User: The target is a DUF4156 domain-containing protein from Polynucleobacter: MKMVSHYLVVFLGLMLAACSTPVSQFGVYRQSDGTVGVHAPKDAKENEAQEVALEECKKEGKRTATILESRKTVNDRFPLTYIYLCR

The starting nanobody is: QVQLVESGGGLVQAGGSLRLSCAASGFTSDDPVMHWYRQAPGKEREWVAAILLDIGITHYADSVKGRFTISRDNAKNTVYLQMNSLKPEDTAVYYCNVIENFDDGRQNYYWGQGTQVTVSS

Folding the sequences together gives this model.
Amino acid sequence: MKMVSHYLVVFLGLMLAACSTPVSQFGVYRQSDGTVGVHAPKDAKENEAQEVALEECKKEGKRTATILESRKTVNDRFPLTYIYLCR
Amino acid sequence: QVQLVESGGGLVQAGGSLRLSCAASGFTSDDPVMHWYRQAPGKEREWVAAILLDIGITHYADSVKGRFTISRDNAKNTVYLQMNSLKPEDTAVYYCNVIENFDDGRQNYYWGQGTQVTVSS
């Protein structure tokens, strides 16, 4: 009983940290056609990249970010680049 | 309920053609986006093509550009993937996907069951 509470707190903290990629690790850029590109680091989830794109779309007054393209790259740091439509 | 039914897969010789169909129903969004993805055995799923159903704009992966054409027939609620100049490396299960977008930023993703394409040399 005494040790269970300590392990639970530590375990929950580790699980939360392992579930997401920090926003600062993504590369984000806007294209002239109004789409948003996101360079995703290795092991990033697509839904994490979509949320980065959504925040960029909101800066332009748009409400959604919908994936258009998923490009494989030769860059080991950013193996995928996603292109999003802001609407 | 959104429902997606793929068809048109099969065995074809290299250099041949196939036309895949994805019959879709049950959308409530005004601006759905449809994709084709493919997955070969032991490989990660790969994006192939997209079409914006409302305006018909299309996007293609570099590996298929010039060989594959995505199109729509809104009267039949069907999206097509015309695959020409097929290569053995195009062998995969092909999936259609629909993304519904809502005003609050929510998205719903729907997937078909897949249709096998096998290209023999």

Where do they meet?

Advisor: The site centres on the target's strand residues Arg63 to Lys72, with Leu85 and Arg87 alongside and a helix carrying Glu46, Gln50 and Leu54. Every structure and outcome here is computed rather than measured. Numbering runs sequentially along each chain, without an antibody scheme. Substitutions are always in the nanobody, and the residues they touch are the target's.

User: Take leucine 52 to alanine, aspartate 104 to glycine and tyrosine 109 to lysine. Leu52 rests on target Leu68 and Leu85, Asp104 has no steady partner, and Tyr109 grazes target Glu46. Is complex formation favoured or disfavoured?

Advisor: Favoured, by prediction, so this becomes the working design. Lys109 forms a salt bridge with target Glu46, a plausible source of the gain. Ala52 only brushes Leu85 and Arg87, while binder Ala50 now meets Leu68. Gly104 stays unengaged.

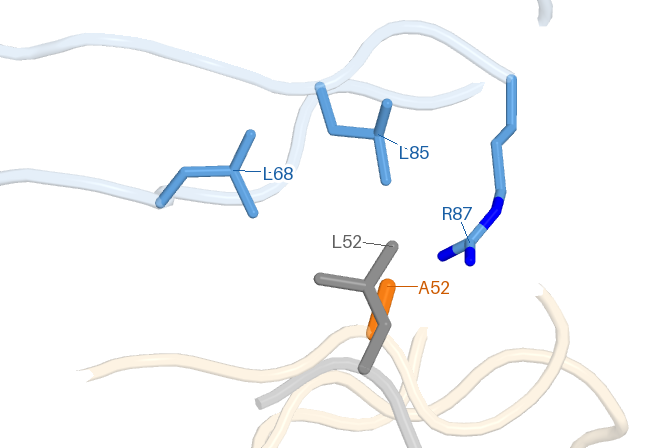
Leucine 52 to alanine near Leu68, Leu85 and Arg87, with the old side chain gray, the new orange and target residues blue. Dashes in these pictures mark polar contacts in a single prediction; some don't hold up in repeat predictions, and the text doesn't count them.

User: Try aspartate 54 to glutamate, asparagine 101 to glutamine, phenylalanine 102 to leucine and glycine 105 to serine. Asp54 salt-bridges target Arg87, Asn101 touches Thr64 and hydrogen-bonds Thr66, and the others skim the surface. Better, worse or the same?

Advisor: Predicted to be much worse. Gln101 keeps those contacts, Leu102 has none, and Ser105 hydrogen-bonds target Glu51. Glu54 loses the bridge despite keeping its charge, suggesting that length matters there.

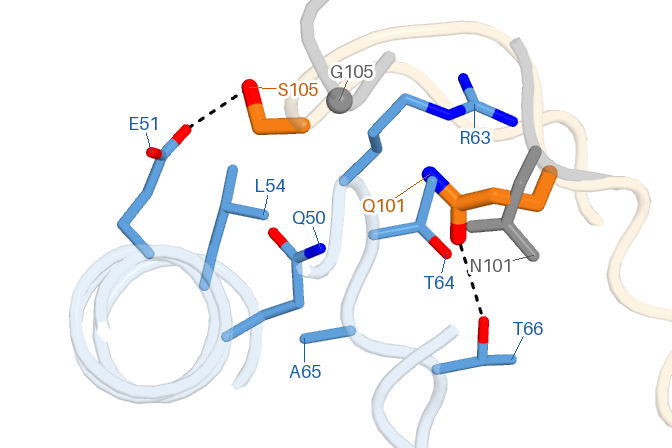
Asparagine 101 to glutamine and glycine 105 to serine near target Glu51, Thr64 and Thr66.

User: Consider asparagine 101 to tyrosine and lysine 109 to tyrosine, replacing the partners of target Thr66 and Glu46. What happens to binding?

Advisor: Decline, and the predicted drop is large. No reliable binding arrangement emerges. Tyrosine cannot supply lysine's positive charge, and its ring may be too large for the space at 101.

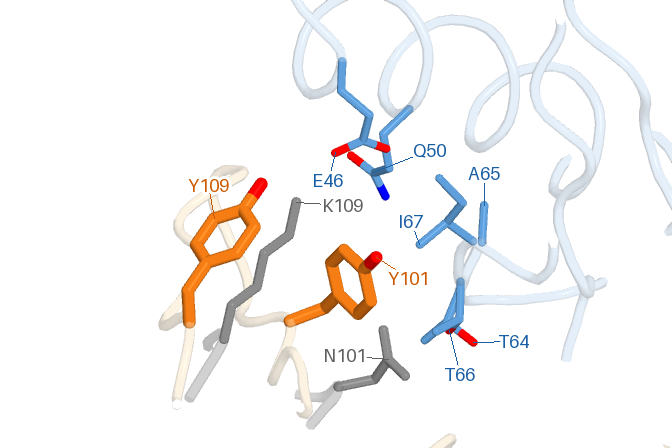
Tyrosines at 101 and 109, overlaid on the earlier pose near target Glu46 and Thr66.

User: Before I order histidine 59 to asparagine, aspartate 103 to glutamine and glutamine 107 to histidine, do they hurt binding? His59 touches target Leu68 and hydrogen-bonds Glu69, Asp103 grazes Arg63, and Gln107 contacts Gln50 and the Ala65 backbone.

Advisor: Yes, predicted binding suffers badly, and the nanobody cannot be placed with confidence. Histidine offers both a flat packing surface and a hydrogen bond, which asparagine may not reproduce at 59.

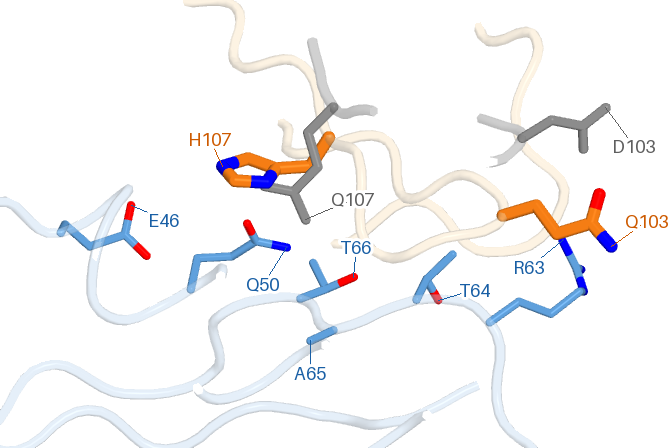
Glutamine 107 to histidine and aspartate 103 to glutamine, overlaid on the earlier pose near target Gln50, Arg63 and Ala65.

User: Asp31 and Asp54 both engage target Arg87. Do aspartate 31 to glutamine and aspartate 54 to leucine favour the complex?

Advisor: It is strongly disfavoured in the prediction. Gln31 still leans on Arg87 but loses a backbone hydrogen bond, and Leu54 hardly reaches it. Removing both negative charges probably leaves the arginine poorly matched.

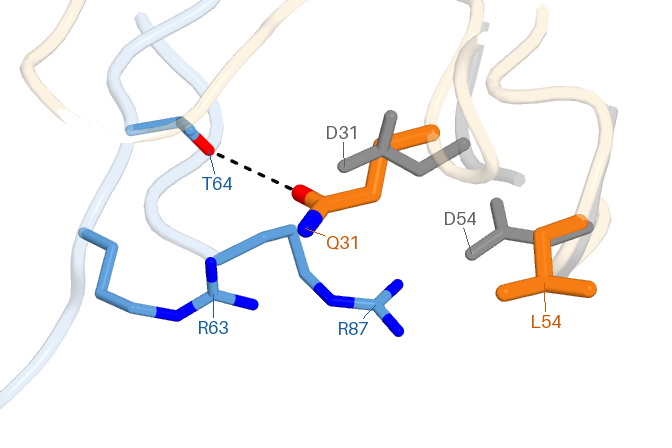
Aspartate 31 to glutamine and aspartate 54 to leucine near target Arg87.

User: Ala52 brushes target Leu85 and Arg87, and Phe102 brushes Thr64. How do alanine 52 to glutamate and phenylalanine 102 to tyrosine compare with the working design?

Advisor: Better, as computed, and both carry forward. Glu52 lies against target Leu68 and salt-bridges Arg87, while Tyr102 has no steady contact. Binder Glu46 also bridges target Lys72. The added charge pairs may explain the gain.

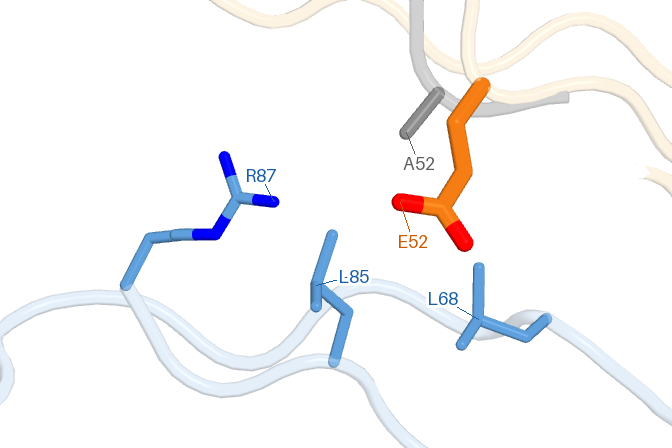
Alanine 52 to glutamate near target Leu68, Leu85 and Arg87.

User: Take proline 32 to alanine, methionine 34 to valine, glutamate 52 to alanine and glutamine 107 to valine. Pro32 and Met34 have no steady partners, Glu52 holds target Leu68 and Arg87, and Gln107 holds Gln50 and Ala65. A verdict on the effect?

Advisor: Improvement, as predicted, making this the working design. Ala52 and Val107 keep only glancing contacts, and Ala32 and Val34 make none. Elsewhere, binder Asp62 bridges target Arg71, Ala50 returns to Leu68, and Asp31 gains a backbone hydrogen bond to Arg87, though the Lys72 bridge from binder Glu46 goes. The nanobody may seat differently, but no single substitution can take credit.

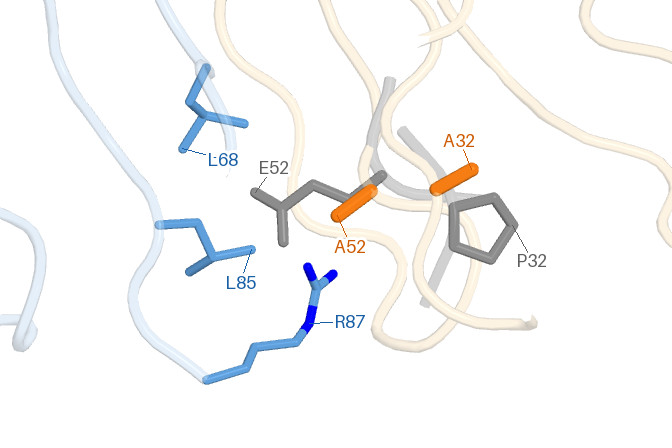
Glutamate 52 to alanine and proline 32 to alanine, with target Leu68, Leu85 and Arg87.

User: Would ordering aspartate 31 to serine, valine 33 to alanine, isoleucine 55 to alanine and glycine 105 to glutamine cost binding? The old residues contact, respectively, target Arg87, Thr66 with Leu68, Leu85, and Gln50.

Advisor: Yes, heavily in the prediction, which finds no dependable pose. The two alanines remove branched, nonpolar side chains, probably leaving the target's leucines poorly covered.

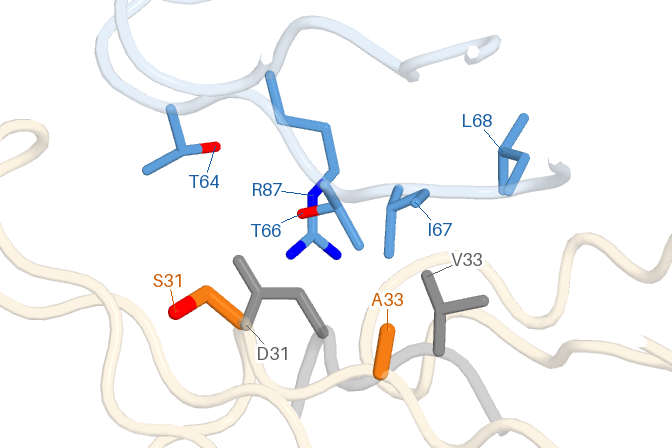
Valine 33 to alanine and aspartate 31 to serine near target Thr66, Leu68 and Arg87.

User: Asp54 bridges target Arg87, Ile99 sits on Thr66 and Ile67, and Gly105 makes a backbone hydrogen bond to Gln50. Is association favoured by aspartate 54 to glutamate, isoleucine 99 to phenylalanine and glycine 105 to asparagine?

Advisor: It is predicted to be sharply disfavoured, with the docking left uncertain. Phenylalanine may crowd the strand, although Glu54 and a side chain at 105 are also suspects.

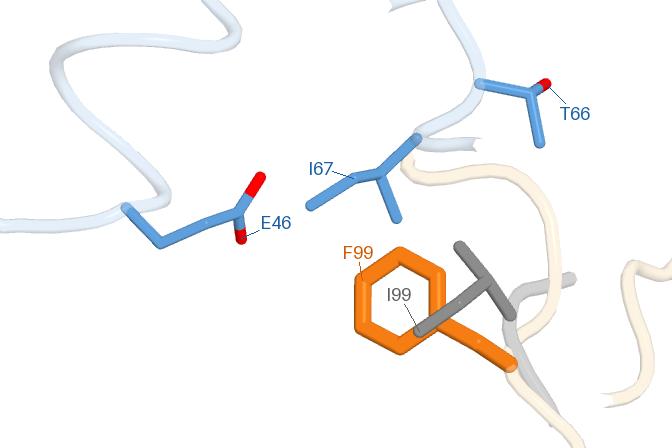
Isoleucine 99 to phenylalanine near target Glu46, Thr66 and Ile67.

User: What about alanine 52 to proline, aspartate 54 to glutamate, isoleucine 99 to leucine and glycine 105 to tyrosine? That alters the same three contacts, plus Ala52's light touch on target Leu85 and Arg87. Better or worse?

Advisor: Far worse by prediction, without a trustworthy pose. Proline restricts the backbone and tyrosine lacks glycine's flexibility, so either loop could be distorted.

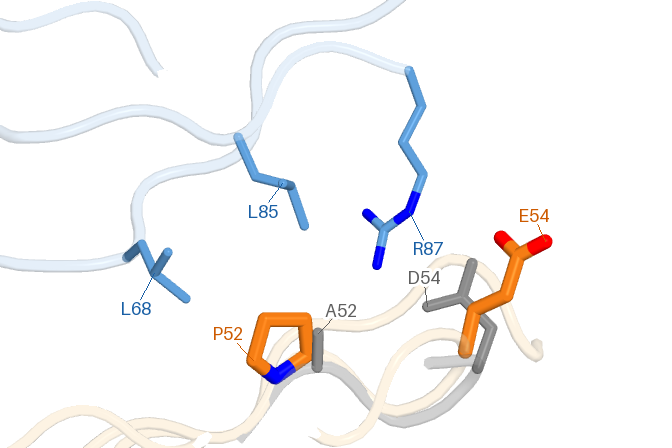
Aspartate 54 to glutamate and alanine 52 to proline, overlaid on the earlier pose near target Leu85 and Arg87.

User: Try alanine 52 to tryptophan, aspartate 54 to glutamine, histidine 59 to valine and isoleucine 99 to leucine. These positions face target Leu85, Arg87, Glu69 and Thr66, respectively. Your verdict?

Advisor: Decline, computed to be steep. No convincing complex appears. Gln54 cannot form a salt bridge, Val59's side chain cannot hydrogen-bond, and tryptophan may overfill position 52.

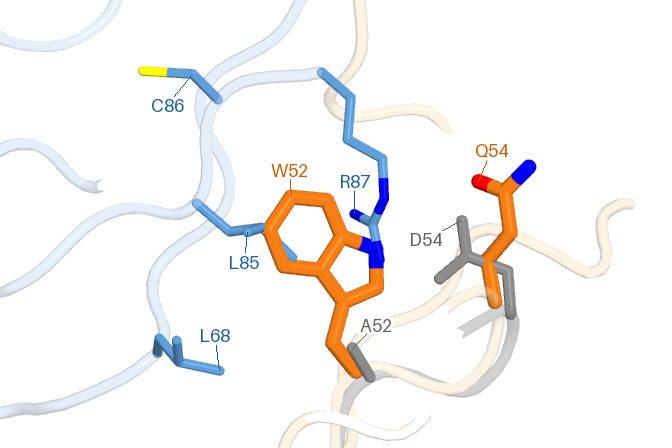
Alanine 52 to tryptophan and aspartate 54 to glutamine, overlaid on the earlier pose near target Leu68, Leu85 and Arg87.

User: Suppose I order alanine 52 to leucine and lysine 109 to tyrosine. Ala52 skims target Leu85 and Arg87, and Lys109 bridges Glu46. Does binding suffer?

Advisor: Yes, it is expected to weaken. Leu52 meets Arg87, and Tyr109 hydrogen-bonds Glu46 and touches Asn47. Binder Asp31 and Asp103 gain salt bridges, but Asp62 and Ala50 lose their contacts. Both substitutions restore starting residues, supporting the first round's Ala52 and Lys109 as a pair.

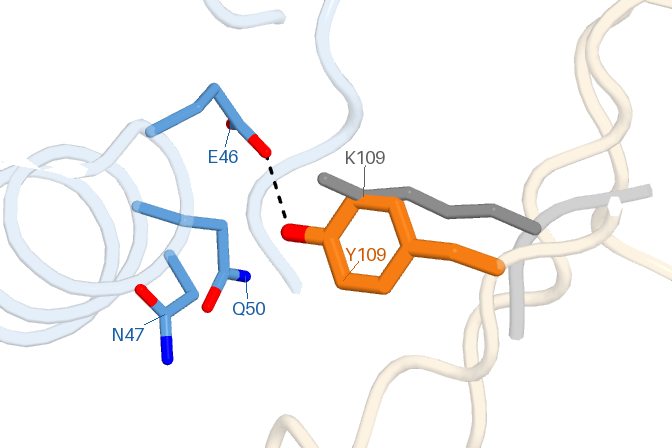
Lysine 109 to tyrosine near target Glu46, Asn47 and Gln50.

User: Take valine 33 to isoleucine, isoleucine 99 to glutamate, glycine 104 to alanine and glycine 105 to leucine. Val33 and Ile99 cover target Thr66 and its neighbours, Gly104 grazes Leu54, and Gly105 bonds to Gln50. Favoured or disfavoured?

Advisor: Disfavoured in the prediction. Ile33 additionally reaches Leu85, Ala104 takes over the Gln50 bond, and Leu105 rests on Glu51 and Leu54. However, Glu99 sits near target Glu46, and repulsion plus lost strand packing may outweigh those additions.

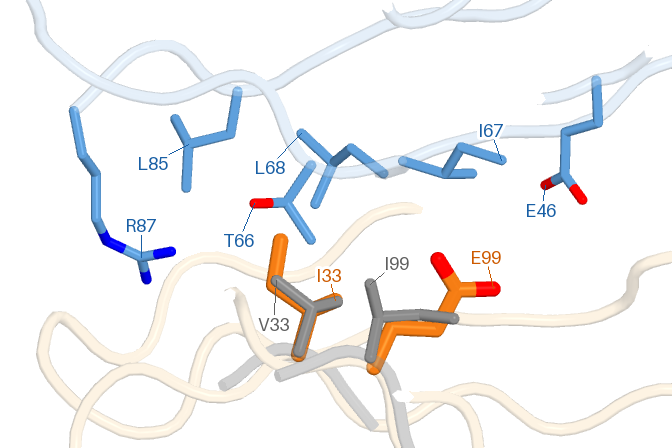
Valine 33 to isoleucine and isoleucine 99 to glutamate near target Glu46, Thr66 and Leu85.

User: Asp31 holds target Arg87 and Ile55 lies on Leu85. Is aspartate 31 to asparagine with isoleucine 55 to serine better, worse or the same?

Advisor: Much worse, as modelled. Asn31 keeps the contacts without the charge, while small, polar Ser55 leaves Leu85. Either loss could matter, and the links to target Arg71 and Gln50 go too.

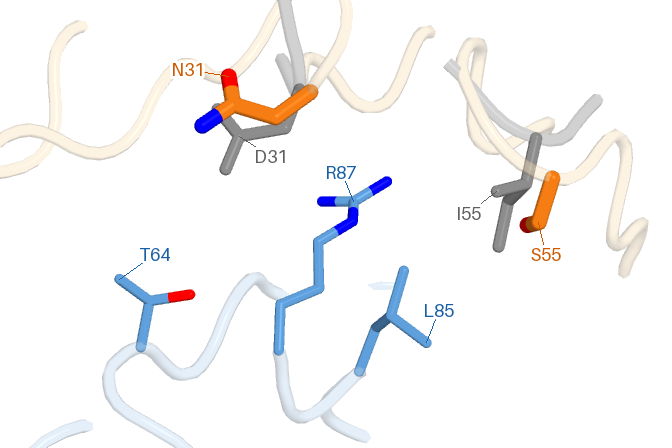
Aspartate 31 to asparagine and isoleucine 55 to serine near target Leu85 and Arg87.

User: Give me a verdict on aspartate 54 to asparagine and glycine 105 to serine, at the contacts with target Arg87 and Gln50.

Advisor: Decline, a large predicted one, with no credible pose. Asparagine roughly keeps aspartate's shape, so charge may matter at 54 as well as length, though Ser105 could share the blame.

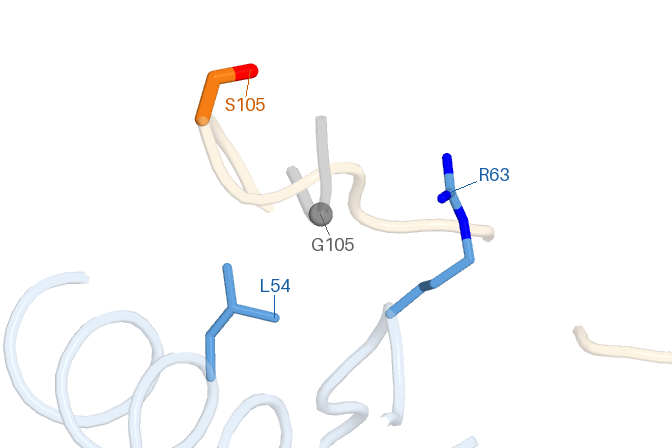
Glycine 105 to serine, overlaid on the earlier pose near target Leu54 and Arg63.

User: Before I order alanine 32 to valine and valine 107 to glutamine, do they harm binding? Ala32 has no steady partner, and Val107 skims target Gln50 and Ala65.

Advisor: Yes, predicted binding falls sharply. Gln107 regains its Gln50 contact and Ala65 hydrogen bond, and Val32 remains unengaged, so their own contacts do not explain it. A shifted fit might: binder Asp31 rearranges its bonds, Asp62 loses target Arg71, and Ile99 loses Ile67.

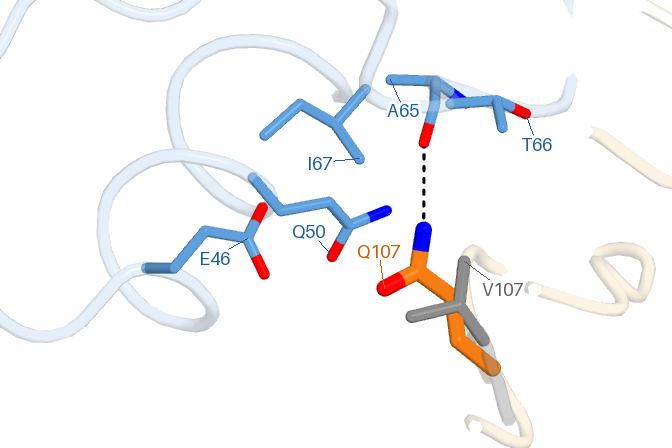
Valine 107 to glutamine near target Gln50 and Ala65.

User: Do aspartate 31 to glutamate and aspartate 54 to glutamine, both at contacts with target Arg87, favour complex formation?

Advisor: They are predicted to disfavour it. Glu31 keeps the backbone hydrogen bond but loses its packing, and Gln54 scarcely reaches the arginine. The missing salt bridge is a likely cause.

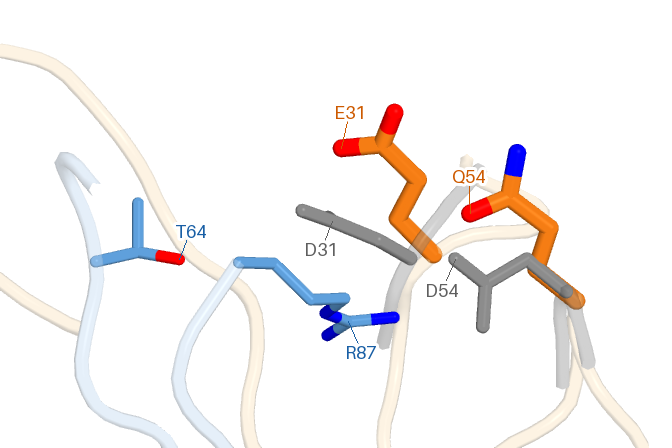
Aspartate 31 to glutamate and aspartate 54 to glutamine near target Thr64 and Arg87.

User: How do isoleucine 55 to leucine, isoleucine 99 to leucine and asparagine 101 to glutamine compare? Ile55 touches target Leu85, Ile99 covers Thr66 and Ile67, and Asn101 engages Thr64 and Thr66.

Advisor: Far worse in the prediction. Leu55 retains Leu85 and Gln101 adds a hydrogen bond to Thr64, but Leu99 loses Ile67 and binder Asp62 loses Arg71. Exact side-chain shape seems to matter along this strand.

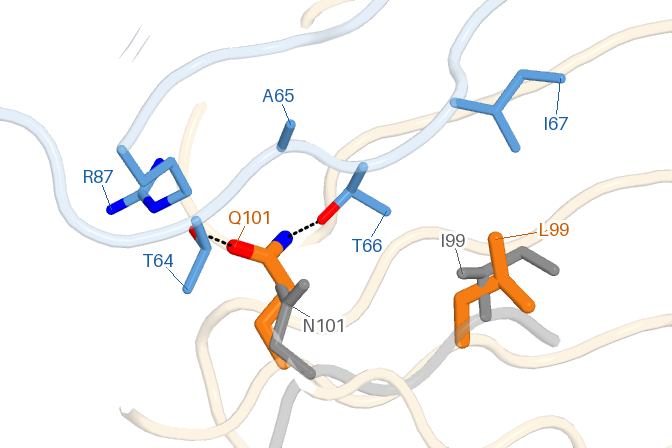
Asparagine 101 to glutamine and isoleucine 99 to leucine near target Thr64, Thr66 and Ile67.

User: Which design comes out best, and what does this target want?

Advisor: The seventh round's design, with a confidently modelled interface and far better predicted binding than the start: QVQLVESGGGLVQAGGSLRLSCAASGFTSDDAVVHWYRQAPGKEREWVAAIALDIGITHYADSVKGRFTISRDNAKNTVYLQMNSLKPEDTAVYYCNVIENYDGGRVNKYWGQGTQVTVSS

It carries Ala32, Val34, Ala52, Tyr102, Gly104, Val107 and Lys109.

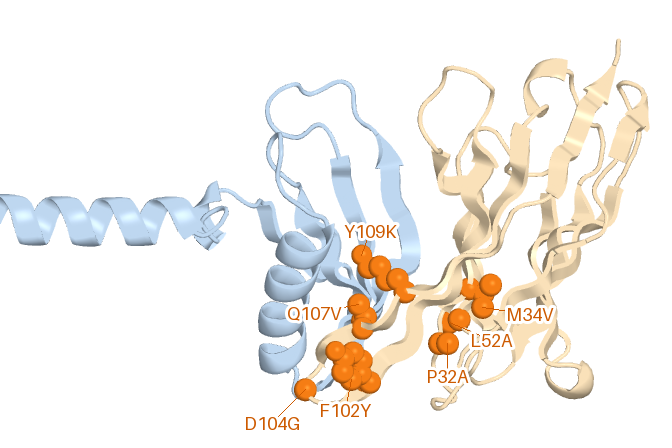
The final complex, with the target pale blue, the binder pale orange and side chains that differ from the start as orange spheres.

Substitutions always come in groups, so individual preferences are inferences. The predictions favour short acidic residues, binder Asp31 and Asp54, at target Arg87, and positive Lys109 opposite target Glu46. Binder Glu44 and Asp62 add salt bridges to target Lys72 and Arg71.

Across target Thr66, Ile67, Leu68 and Leu85, they favour the branched, nonpolar binder residues Val33, Ile55 and Ile99. Binder Asn101 and His59 hydrogen-bond target Thr66 and Glu69, while the unchanged His35 and Trp47 also hold the strand. Glycine suits binder position 105, and alanine or glutamate appears acceptable at 52.

The predictions argue against lengthening or neutralising the two aspartates at Arg87, putting large rings at binder positions 52, 99 or 101, and placing negative charge near target Glu46. Extra contacts do not compensate reliably when the surrounding fit is disturbed.